# Exploring a nanobody interface on holo-ACP synthase

A glutamate sat on a helix, surrounded by phenylalanines, leucines and a few other charged residues. That was our site on holo-[acyl-carrier-protein] synthase from Tenericutes bacterium ADurb.BinA155, and our binder was a nanobody. Every structure and every change in binding here was computed by a model, and none was measured.

Target sequence: MAIGCDIVKMSRIKTDPDFVALILSEKEQAIYATRHNKIEFLAGHFAAKEAFLKALGTGLAGAPLKTIEILYQETGAPYIVYNKQQYAVSISHDGEYAMAVVTL

Starting nanobody: QVQLVESGGGLVQAGDSLTLSCAASGRTDEVNSIGWFRQHPGKEREFVASINLRDGRTYYADSVKGRFTISRDDVKNMVYLQMNSLKPEDTAVYYCAADQFSTVSFHRLFYDYWGQGTQVTVSS

Backbone model:
């Protein structure tokens, strides 16, 4: 079992379209369009995807972030989809920061 | 607020070794990683290697794995790129860059600070 984590300062997150498209898949952009706190959403997804890559180690370092999807159950709980497999993730926010933990 | 200065570039022959240096100064306490990118004429900067300054993890592009080694000297605030078994295709301008994200995606848009670059030329 591998664990990855990441913490992101929200002030680093940009909302211009090129930056959003770098991080989010089309499915995630559809969800993003429904959220009022754009920065928090982006920061959480960025943290989750970076945590996922860290859990995998150097094997997938440099993979495009938009290919790692953070989707939501009806309960609102997030999960990761990558290469048709699902993975556990937890995302938290506290003021200026977002963090995520991923287990493989 | 972070300044990066590369040095150590030059002209070498295929098969030779070369060490690049990156001197970091300013608000370096906020830098999470330092990496090396390179740029061939007319192309975008591409990732070469990175070291996370918090946990020491290193990452390499597939094209340089096994030949290049990134390392650091925390006392001197220096990051080094040891380039062995150089090939003509390694010819490029090499840039040192600093990342305030804790990224392992290594896309150039995540790096806020860049040096001026140092030319490496590998002749056959």

Numbering ran sequentially along each chain, without an antibody scheme. The glutamate was the target's E50, and the nanobody approached it mainly through its CDR3 loop. All swaps were in the nanobody.

## Trial 1

We began in CDR3 with F to Y at position 101, T to K at 103 and S to L at 105. F101 had rested against the target's R12 and F46, T103 had hydrogen-bonded to E50, and S105 had touched L65.

The variant ranked worse than the start, and the model could not place it reliably. Lysine beside glutamate sounds attractive, but three larger side chains may have crowded the site.

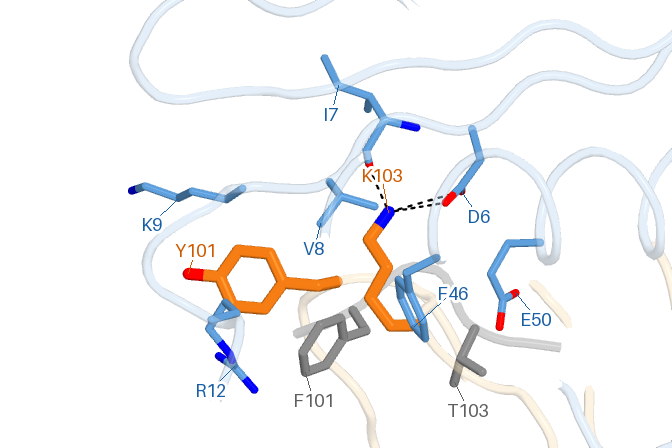
F to Y at 101 and T to K at 103 near the target's R12, F46 and E50, with old side chains gray, new ones orange and target residues blue. Only one of the repeated predictions is pictured each time, with dashes for its possible hydrogen bonds; the text counts only contacts that most of the models share.

## Trial 2

Next came F to M at position 101 and S to D at 105, replacing the residues that met the target's R12, F46 and L65.

Computed binding went down, again with no dependable pose. Losing the flat ring or bringing a negative charge near E50 could each have been responsible.

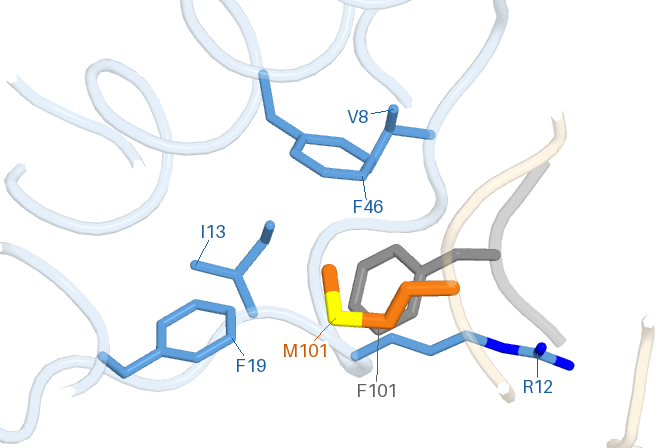
F to M at 101, with the target's R12, I13, F19 and F46.

## Trial 3

In CDR2 we tried N to S at position 52, where the asparagine had no lasting contact with the target.

The swap was predicted to be neutral. Serine did not engage the target either, and we stayed with the starting design.

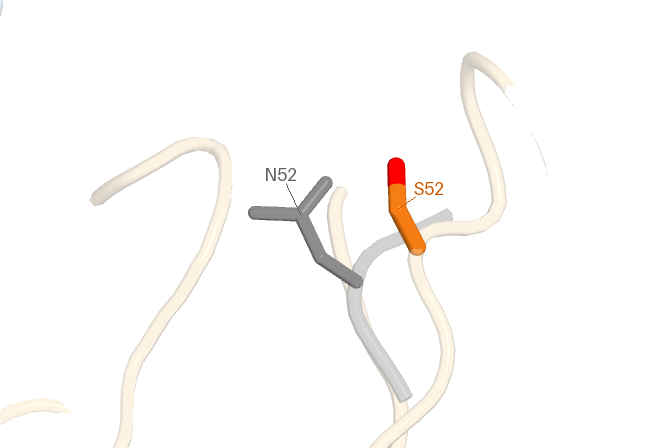
N to S at 52, with no target residue close enough to draw.

## Trial 4

Three CDR3 phenylalanines changed together: F to W at position 101, F to Y at 106 and F to Q at 110. On the target, F101 had met R12 and F46, F106 had met A61, and F110 had nestled among F19, L22, F46 and L65.

This set was predicted to destabilize the complex, and its pose was uncertain. Polar glutamine seemed a poor match for that oily patch, though the other swaps could have contributed.

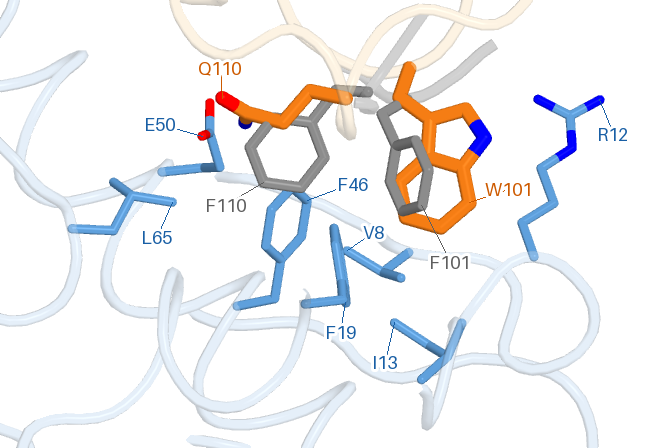
F to Q at 110 and F to W at 101, with the target's R12, F19, F46 and L65.

## Trial 5

Late in CDR3 came D to S at position 112, a residue with no regular partner on the target.

Computed binding held level. Serine found no partner either, so the charge seemed dispensable.

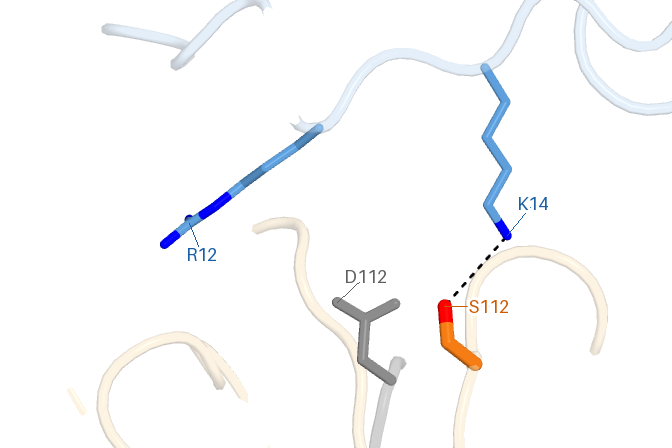
D to S at 112, with the target's R12 and K14.

## Trial 6

We then tried F to L at position 106, whose ring had leaned on the target's A61.

It ranked about the same and was not kept. Leucine touched A61 and G62, while the backbone of the nanobody's S105 gained a hydrogen bond to E50. Apparently this spot did not require a ring.

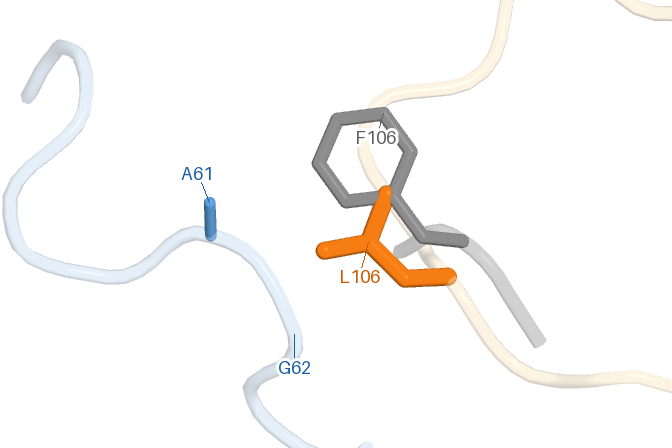
F to L at 106, with the target's A61 and G62.

## Trial 7

The swap here was Q to T at position 100, where glutamine had lain against the target's R12.

The prediction was neutral. A backbone hydrogen bond to R12 appeared, and the nanobody's F101 reached the target's F19, yet these contacts did not displace the starting design.

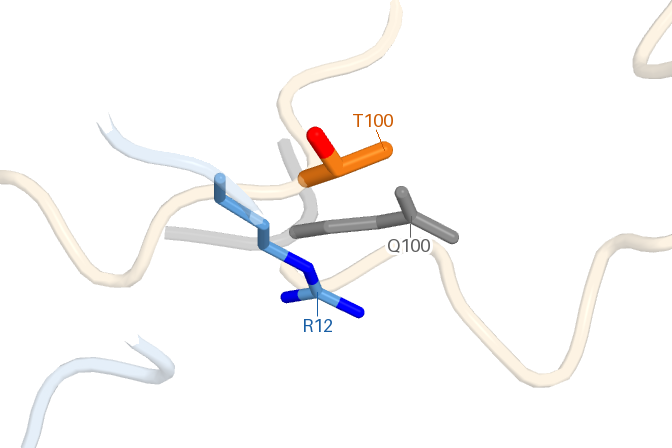
Q to T at 100, with the target's R12.

## Trial 8

This trial combined D to L at position 99, Q to L at 100 and D to S at 112, all in CDR3. Only Q100 had consistently touched the target, at R12.

Computed binding went up, making this the best design so far. L100 still lay against R12, whose long carbon stem can suit a nonpolar neighbor, while L99 and S112 made no steady contact. The nanobody's F101 gained the target's I13 and F19, V104 gained A61, and S105 lost L65. The loop may have settled more snugly. Since the swap at 112 had been neutral alone, the leucines were likelier contributors, but neither was isolated.

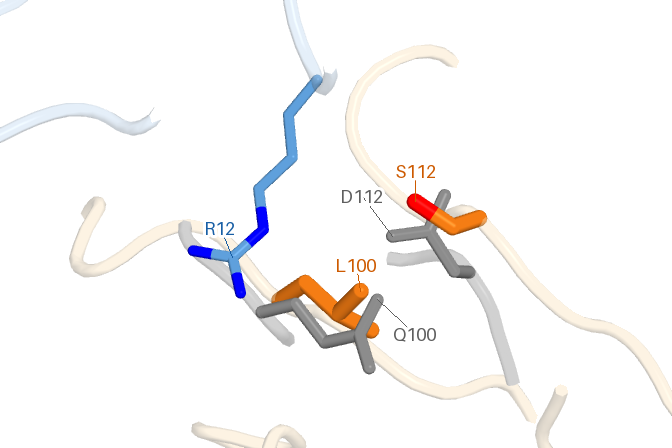
Q to L at 100 and D to S at 112, with the target's R12.

## Trial 9

In CDR2 we made R to K at position 57, where arginine had just grazed the target's T58.

The ranking hardly moved, and arginine stayed. Lysine lost that glancing touch, while the nanobody's V104 and F110 let go of the target's L53 and L65, respectively. These contacts seemed to matter little.

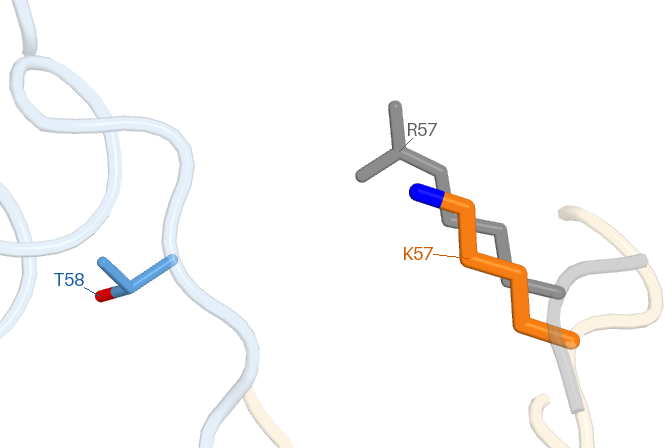
R to K at 57, with the target's T58.

## Trial 10

We paired I to M at position 34, in CDR1, with T to V at 103. I34 had no stable target contact, while T103 had pressed against E50 and hydrogen-bonded to it.

The pair was predicted to stabilize the complex and became the best design so far. V103 still lay against E50, now bonding through its backbone. The nanobody's S102 and L109 gained backbone hydrogen bonds to the target's E50 and K14, while V104 lost L53 and F106 lost G62. Valine resembles threonine without the hydroxyl, which may have suited the nearby leucines. M34 stayed off the interface, but an indirect effect remained possible.

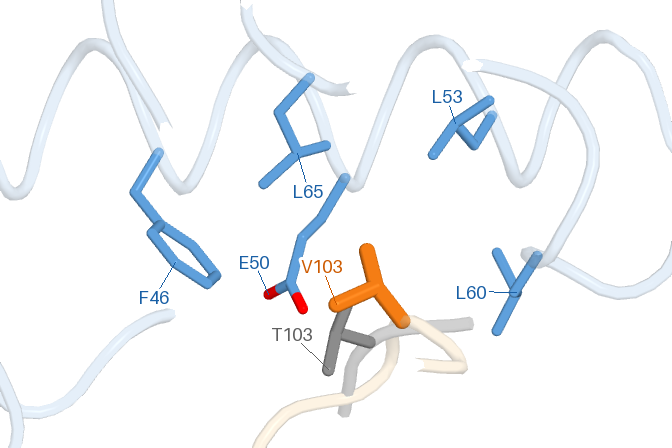
T to V at 103, with the target's F46, E50, L53, L60 and L65.

## Trial 11

Next was S to Y at position 105, where serine by now had no consistent target contact.

Computed binding rose sharply, and we carried the tyrosine forward. It lay against the target's F46 and L65 and hydrogen-bonded to E50, although the nanobody's F101 lost F19 and S102 lost its backbone bond to E50. This swap came alone, so it earned the credit. The likely reason was tyrosine's dual character: a ring for the hydrophobic surface and a hydroxyl for the glutamate.

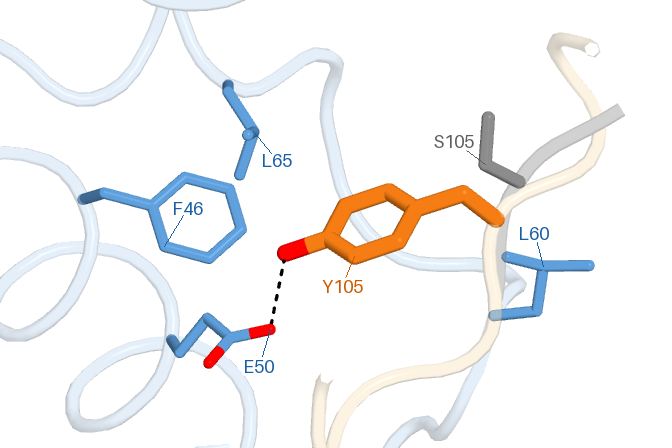
S to Y at 105, with the target's F46, E50, L60 and L65.

## Trial 12

We made R to S at position 57 and Y to R at 59 in CDR2, plus Y to G at 111 in CDR3. On the target, R57 had brushed T58 and G59, Y59 had rested on L60, and Y111 had skimmed K14.

The variant ranked far worse, with no trustworthy pose. Arginine may have suited L60 poorly, or glycine may have loosened CDR3.

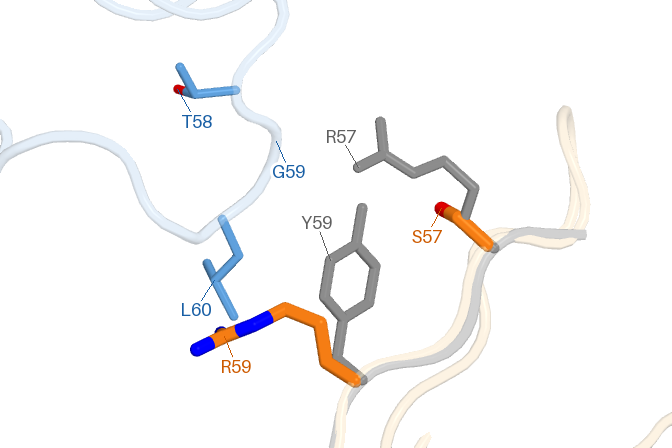
Y to R at 59 and R to S at 57, laid onto the earlier design's pose, with the target's T58, G59 and L60.

## Trial 13

Here the swaps were Y to E at position 59, S to F at 102 and Y to F at 111. Y59 had touched the target's L60, S102 had hydrogen-bonded to D6 and K54, and Y111 had lightly met K14.

They were predicted to be strongly deleterious. E59 still touched L60, F111 had no steady contact, and F102 leaned on K54 without serine's hydrogen bonds. Despite some new contacts elsewhere, the nanobody's L100, F101 and V103 lost their packing against R12, I13 and E50, respectively. A bulky ring in a polar spot may have shifted the loop, though it was not tested alone.

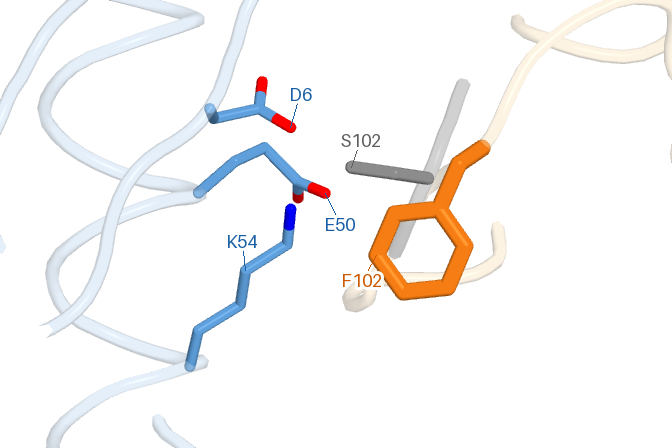
S to F at 102, with the target's D6, E50 and K54.

## Trial 14

We tried F to I at position 101 with L to Y at 109. F101 had met the target's R12, I13 and F46. L109 had lain against D18, F19 and L22, with a backbone hydrogen bond to K14.

Computed binding fell steeply, and no reliable pose emerged. Isoleucine may have underfilled one space, or tyrosine overfilled the other.

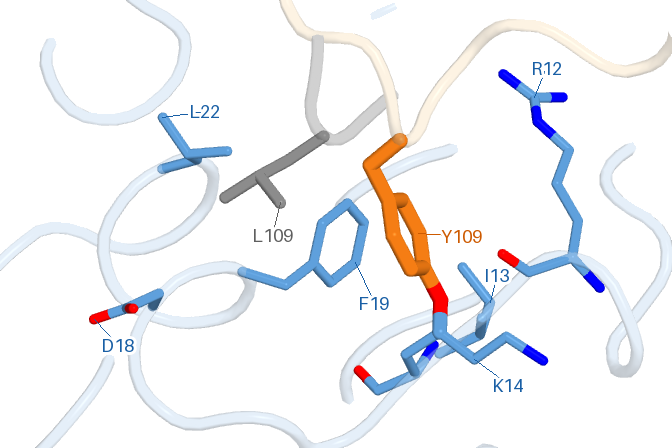
L to Y at 109, with the target's K14, D18, F19 and L22.

## Trial 15

This trial joined N to S at position 52, L to E at 100 and Y to P at 105. N52 had been off the interface, L100 had touched the target's R12, and Y105 had engaged F46, L65 and E50.

The combination ranked worse. S52 stayed clear of the target, and P105 only grazed G62. The nanobody's E100 and E30 formed salt bridges with the target's R12 and K9, but losing the tyrosine probably outweighed those gains.

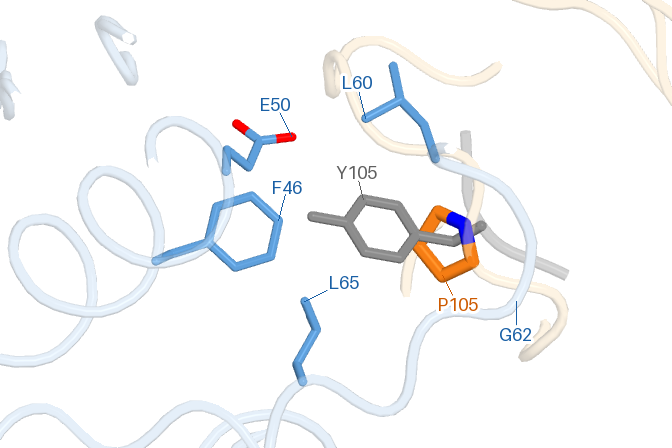
Y to P at 105, with the target's F46, E50, G62 and L65.

## Trial 16

Within CDR3 we made L to G at position 100, V to D at 103 and Y to V at 111. The old residues had met the target's R12, E50 and, faintly, K14, respectively.

These swaps were predicted to destabilize the complex greatly. G100 made a backbone hydrogen bond to R12, and V111 had no steady contact. D103 gained a salt bridge to K54 and a backbone bond to E50, but its charge sat near the acidic D6 and E50. The nanobody's S102 lost its bonds to D6 and K54, and Y105 lost F46. Repulsion was a plausible cause, perhaps compounded by glycine's flexibility.

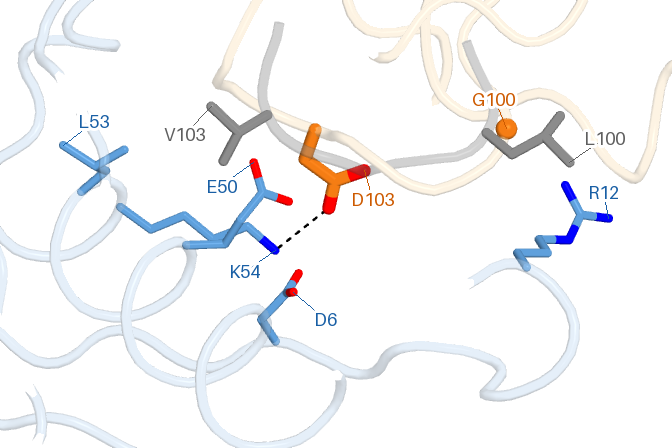
V to D at 103 and L to G at 100, with the target's D6, R12, E50 and K54.

## What this target wanted

The best design overall came from trial 11. It carried M34, L99, L100, V103, Y105 and S112, and ranked far better than the start, with a confidently predicted interface.

Final nanobody: QVQLVESGGGLVQAGDSLTLSCAASGRTDEVNSMGWFRQHPGKEREFVASINLRDGRTYYADSVKGRFTISRDDVKNMVYLQMNSLKPEDTAVYYCAALLFSVVYFHRLFYSYWGQGTQVTVSS

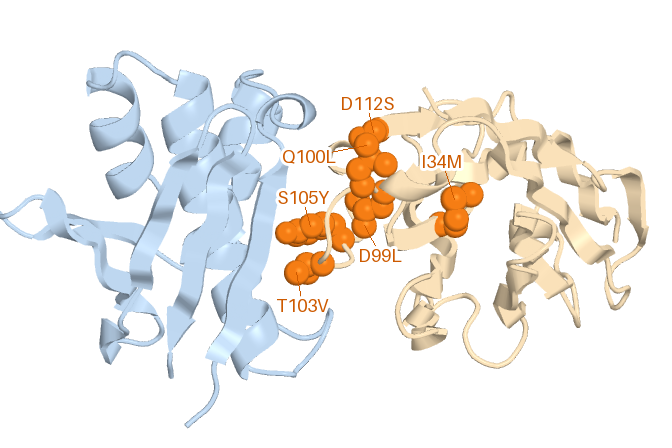
The final complex, with the target pale blue, the nanobody pale orange and side chains that differ from the start as orange spheres.

The predictions most clearly favored tyrosine at nanobody position 105, reaching the target's F46, L65 and E50 together. Around it, they favored hydrophobic side chains: F101 against R12, I13 and F46, and L109 and F110 against F19 and L22. Leucine at 100 beside R12, valine at 103 beside E50, a small hydrogen-bonding serine at 102 between D6 and K54, and tyrosine at 59 on L60 completed the preferred pattern, although evidence for all these supporting positions came largely from combined swaps.

Positions 52, 57, 106 and 112 tolerated the single swaps tried. The predictions disfavored variants that replaced F101, put bulk at 102, made 110 polar, placed a charge at 103 or removed the tyrosine at 105, even when a new salt bridge came in exchange.